Q: The target is cytosolic 5'-nucleotidase 1A-like, from Ovalentaria.

Target sequence: LRVAFDGDAVLFSNESERVFKRGLQAFLEHEEEKVKDPMNQGLFKTFLEVLERLKKKLKDPNDPYKKCPIRTYLVTSRDGGCGGYRAFNTLRMWGLRVDEAVFLGGSKKGPTLEKIRPHIFFDDQQSHVEAALKVGTVACHVPISSE

Starting minibinder: SRPARVAANDRLLRLFFRALVEKLRAEIERFAFTAYVGGERVPVRPADGDAASIERDLRQLERQYRRFRRHVLAHL

Predicted complex (target, then binder):
């Protein structure tokens, strides 16, 4: 079972996405200033918590024949700079992890999703969901709390 | 239209999440550890997860799905 998540507005709050509406430079400055501050949780943080508990219960590090039936992925438009560091640091401070993370730096998610082939993908942006569907990935749109 | 698109998305999500949780239960039940003791295969239980503990977490996945579904419907 492969489960893929967007970061902002999915695992994390939409705070940084709101900053991005003022432009890329505003976002980069915000993330540099906040680099050591964890983000607030998004709707799917608690879902990832349950998946990670299950993964730990199913893992046997002393049995080389054991296979974990669950893999988790972060697929984010953040790059590997302060924004990417903040995303990883937030997960670490929550005591959570993903099995693989892809920091796309604004590149399209479709090719990455086509390579990963997740069973389900969660993203708050309808265009990302549509791109995932075009490459045969089941994707769920996560509405953002607005107003 | 947005309302029709949201309604179709909700139906797909409901069916997919139920199928996903059911598939995960089946995979966990089939997921077994094997060890060799004296050259013989011996089945071993999953690590610190007993069946009740794993079942509680599967029920929590269903609760997270219901929470997500309520969120989607509230944004119609």
């Amino acid at each position: 079972l492969r489960v893929a998540f967007d970061g902002d507005a999915v695992l994390f709050s939409n705070e940084s996405e709101r900053v991005f509406k003022r432009g890329l430079q505003a976002f980069l400055e915000h993330e540099e200033e906040k680099v050591k501050d964890p983000m607030n949780q998004g709707l799917f943080k608690t879902f990832l918590e349950v998946l990670e508990r299950l993964k730990k219960k199913l893992k046997d590090p002393n049995d080389p024949y054991k296979k974990c039936p669950i893999r988790t992925y972060l697929v984010t438009s953040r790059d590997g700079g302060c924004g990417g560091y903040r995303a990883f640091n937030t997960l670490r401070m929550w005591g959570l992890r993903v099995d693989e993370a892809v920091f796309l730096g604004g590149s399209k998610k479709g090719p990455t999703l086509e390579k990963i082939r997740p069973h389900i993908f969660f993203d708050d942006q309808q265009s990302h969901v549509e791109a995932a569907l075009k490459v045969g990935t089941v994707a769920c749109h996560v509405p953002i709390s607005s107003e | 239209s947005r309302p029709a698109r949201v309604a179709a998305n909700d139906r797909l999500l409901r069916l997919f999440f139920r199928a996903l949780v059911e598939k995960l239960r089946a995979e966990i039940e089939r997921f077994a550890f094997t060890a060799y003791v004296g050259g013989e295969r011996v089945p071993v239980r999953p690590a610190d997860g007993d069946a009740a503990s794993i079942e509680r977490d599967l029920r929590q996945l269903e609760r997270q799905y219901r929470r997500f579904r309520r969120h989607v419907l509230a944004h119609l």

However plausible, the structures and binding effects discussed here are computed, not measured.

What does the binder mutation set E27N/A47F/D57Q do to the interaction?

A: It is predicted to loosen it greatly, so the starting design remains the baseline. Binder E27 lies against target P69, D57 forms salt bridges with target R53 and K57, and loop residue A47 has no steady partner. The variant cannot be placed reliably. Losing the salt bridges may matter, but no mutation is isolated.

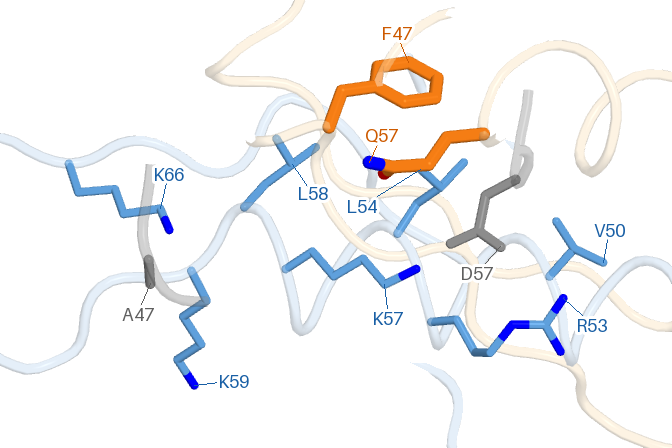
D57Q and A47F laid onto the earlier pose, with old side chains gray, new ones orange, and target residues including R53, L54 and K57 blue. Throughout, dashed lines are the polar contacts of just the one model drawn; some don't hold up in repeat predictions, and the text doesn't count them.

Q: Is D57Q/Q64F/H71Y expected to keep, gain or lose binding?

A: It is likely to lose binding. All three original residues sit on the binder's second helix and make polar contacts: D57 with target R53 and K57, Q64 with target T46, and H71 with the backbone of target P143. With no trustworthy pose for the variant, the cause stays open.

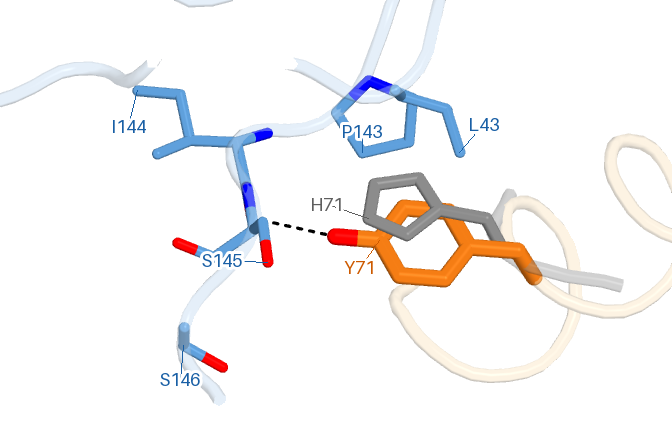
H71Y beside target L43, P143 and S145.

Q: F17L/S53V/F68W would impair recognition of the target. True?

A: True, predicted recognition suffers badly. In the baseline, binder F17 meets target F47, S53 hydrogen-bonds to target K57, and F68 rests on target L43, F44 and V142. Resizing two hydrophobic side chains or removing a hydroxyl could each hurt, but the new contacts are uncertain.

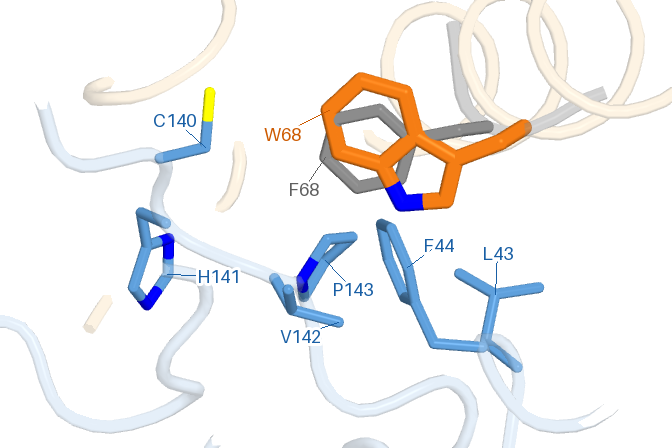
F68W with target L43, F44 and V142.

Q: Say what S53Q alone does to the interaction.

A: It loosens the modelled interaction and leaves no dependable pose. The binder's short serine hydrogen-bonds to target K57. Glutamine is polar too, but may be too long for that spot.

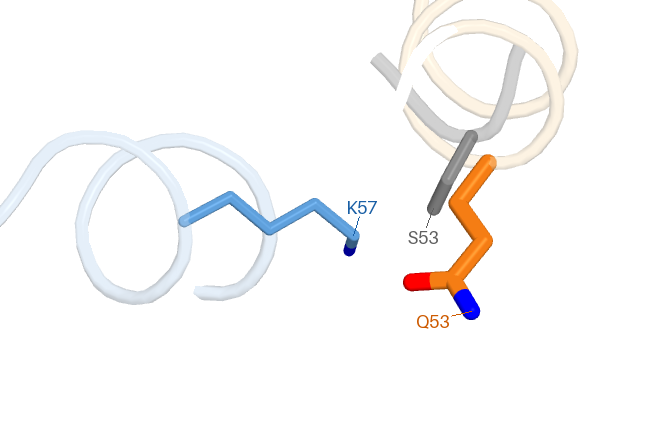
S53Q next to target K57.

Q: Should L58I keep, gain or lose binding?

A: It is likely to gain binding, and becomes the baseline. Either side chain on the binder's second helix only grazes target L54, and binder R67 stops packing against target L43. These contacts do not explain the gain.

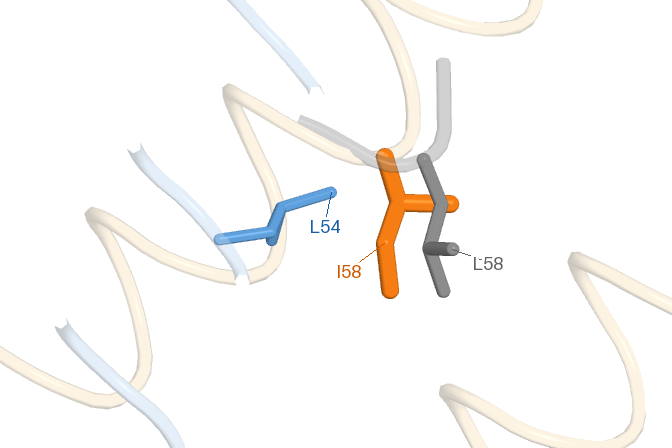
L58I near target L54.

Q: I54L would impair recognition. True?

A: Not true; predicted recognition stays about steady, and the baseline keeps isoleucine. Leucine retains the contact with target K57 and adds target L58, while binder L12, F16 and L20 pick up hydrophobic contacts. The extra packing brings no clear benefit.

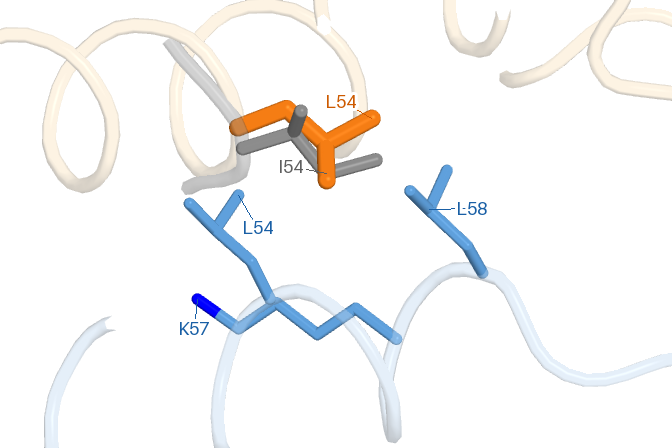
Binder I54L with target L54, K57 and L58.

Q: What does N9Q/K23T/Y65F do to the interaction?

A: It tightens the predicted interaction greatly, and all three mutations carry forward. On the binder's first helix, Q9 packs against target C140, which asparagine only brushes, and position 23 moves from target L1 to P69 and I70. On the second, F65 reaches target F47, whereas tyrosine has no steady contact. Binder L20 also gains target F47. Fuller hydrophobic coverage may be the reason, though the credit cannot be divided.

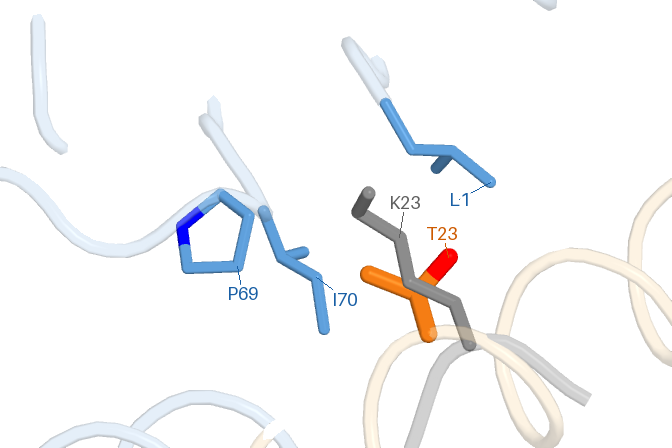
K23T among target L1, P69 and I70.

Q: Is Q60F expected to keep, gain or lose binding?

A: A loss is expected, so it is dropped. Binder Q60 touches target V50 and hydrogen-bonds to target R53. Phenylalanine keeps V50 and adds target T46, but loses that bond. Binder Q64 and F68 also lose packing, suggesting that the ring disturbs the fit along the helix.

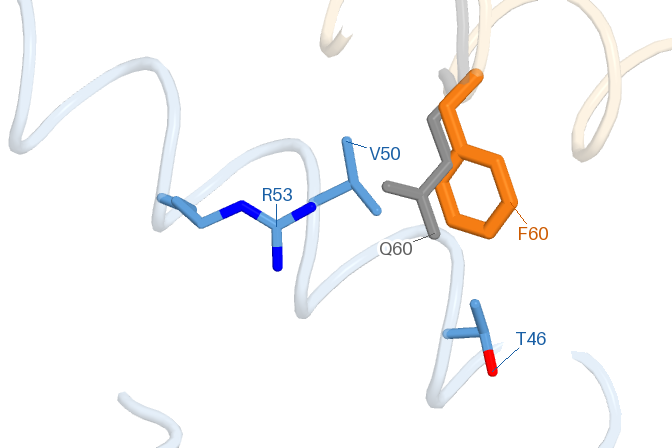
Q60F with target T46, V50 and R53.

Q: L24P/L61M/Q64A would impair recognition. True?

A: True, and severely, in the prediction. In the baseline, binder L24 contacts target L54 and I70, L61 nestles among target F47, V50, L51 and L54, and Q64 meets target T46 and F47. The variant sits differently, with no steady contact at any of these positions. Proline may disrupt the first helix, but this trial cannot single it out.

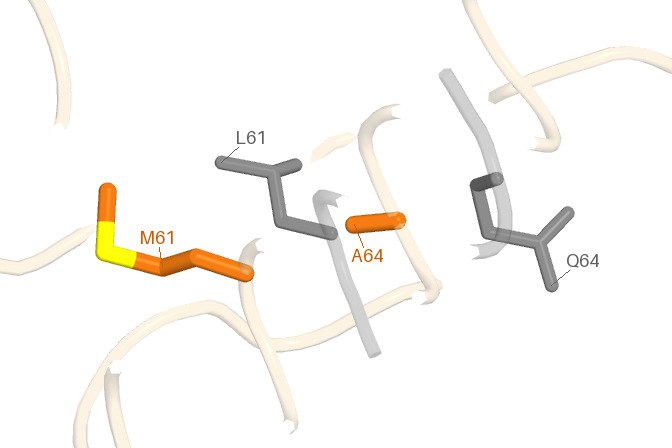
L61M and Q64A, with the earlier binder laid onto the variant's pose and no target residues drawn.

Q: Say what T34R/F68N does to the interaction.

A: It tightens the computed interaction, giving a new baseline. In the binder's loop, T34 has no steady partner, while R34 forms a salt bridge with target D60, despite the like charge of target K66 nearby. Binder N68 keeps the phenylalanine's contacts with target L43 and F44 but loses F122. The new charge pair plausibly helps, though neither mutation appears alone.

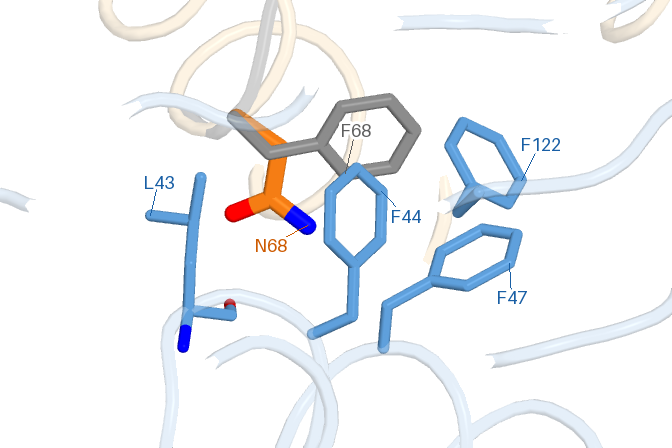
F68N with target L43, F44, F47 and F122.

Q: Should L13I/E27M keep, gain or lose binding?

A: It is likely to lose a great deal, and the baseline stands. Binder I13 keeps target C140 but loses F122. Binder M27 still touches target L58 and P69, but lacks the glutamate's salt bridge to target K66. The pose shifts, and binder L20 leaves target F47. Either altered branching or lost charge could be responsible.

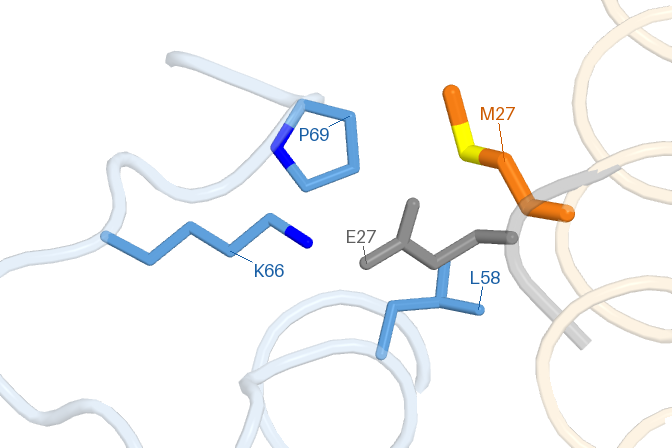
E27M beside target L58, K66 and P69.

Q: F31V/Q60E/V72I would impair recognition. True?

A: Not true; predicted recognition improves, and this becomes the baseline. Binder I72 adds target F44 to the valine's contacts with C140 and P143. Binder V31 only skims target L58, where phenylalanine covers L58 through D60, and binder E60 keeps target V50 without the hydrogen bond to R53. Elsewhere, binder R34 escapes target K66, and binder Q64 hydrogen-bonds to target T46. Better filling and less repulsion may together outweigh the losses.

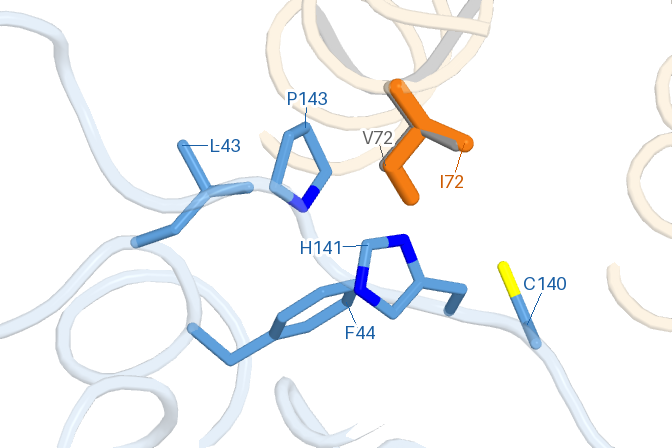
V72I with target F44, C140 and P143.

Q: What does L12I/E22R/Y36R do to the interaction?

A: Nothing notable; the modelled interaction holds, and the baseline is unchanged. Binder position 12 touches target V138 either way, and binder Q9 regains target C140. Positions 22 and 36 make no steady contact before or after, which may explain their tolerance.

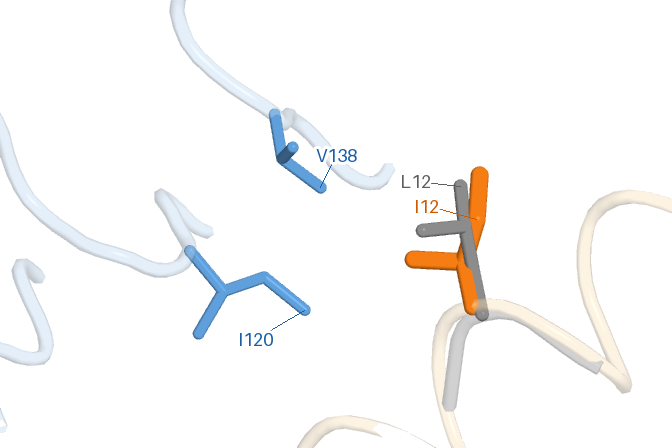
L12I near target I120 and V138.

Q: Is I58L/Q64E/H71E expected to keep, gain or lose binding?

A: It is likely to keep it, and is not carried forward. Binder position 58 still meets target L54. Binder E64 keeps its packing but loses the hydrogen bond to target T46, and E71 keeps target L43 but loses P143. Binder N68 also loses a hydrogen bond to the target's L43 backbone. A new salt bridge from binder E60 to target R53 may compensate.

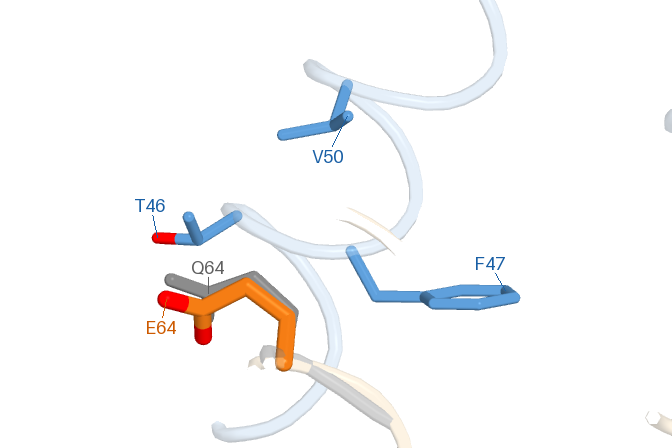
Q64E with target T46, F47 and V50.

Q: On this baseline, I54L would impair recognition. True?

A: Not true; computed recognition again stays about level, so isoleucine remains. Leucine once more touches target L58 as well as K57, suggesting that either shape serves here.

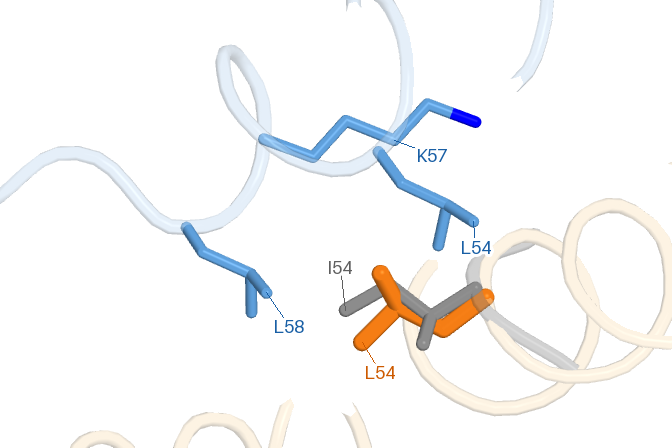
Binder I54L beside target L54, K57 and L58.

Q: Say what L24Q does to the interaction.

A: It is predicted to loosen it, so leucine stays. Glutamine reaches the same target residues, L54 and I70, but a polar amide probably suits these greasy neighbours poorly. Binder L20 also loses target L1, and binder R34 comes close to target K66 again.

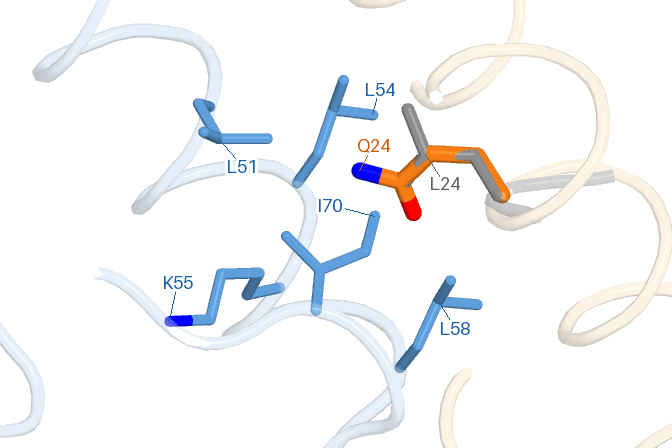
L24Q among target L51, L54, L58 and I70.

Q: Which design is best overall, and what does this target want from a binder?

A: The best carries N9Q/K23T/F31V/T34R/L58I/Q60E/Y65F/F68N/V72I. It has a confidently modelled interface and is predicted to bind far better than the start.

Final sequence: SRPARVAAQDRLLRLFFRALVETLRAEIERVAFRAYVGGERVPVRPADGDAASIERDIRELERQFRRNRRHILAHL

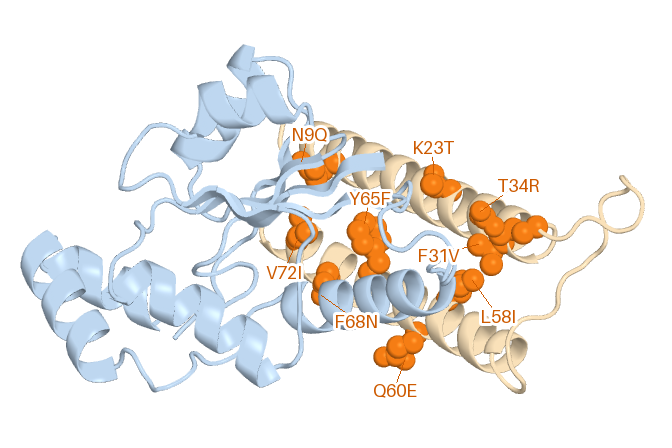
The final complex, with the target pale blue, the binder pale orange and side chains that differ from the start as orange spheres.

The predictions favor two helices presenting a broad hydrophobic face. Binder F17, L20, L61 and F65 surround target F47. Binder L13 and F16 cover target strand residues including F122 and I120, T23 and L24 meet target I70, and I72 fits against target F44, C140 and P143.

Around that face, they favor matched polar groups: serine at binder position 53 for target K57, aspartate at 57 for target R53 and K57, and arginine at 34 for target D60. Binder position 54 accepts leucine or isoleucine, and 68 need not be aromatic.

They argue against glutamine at binder positions 24 or 53 and phenylalanine at 60. Helical proline and removal of the charges at 27 or 57 also look risky, though that evidence comes only from combined mutations.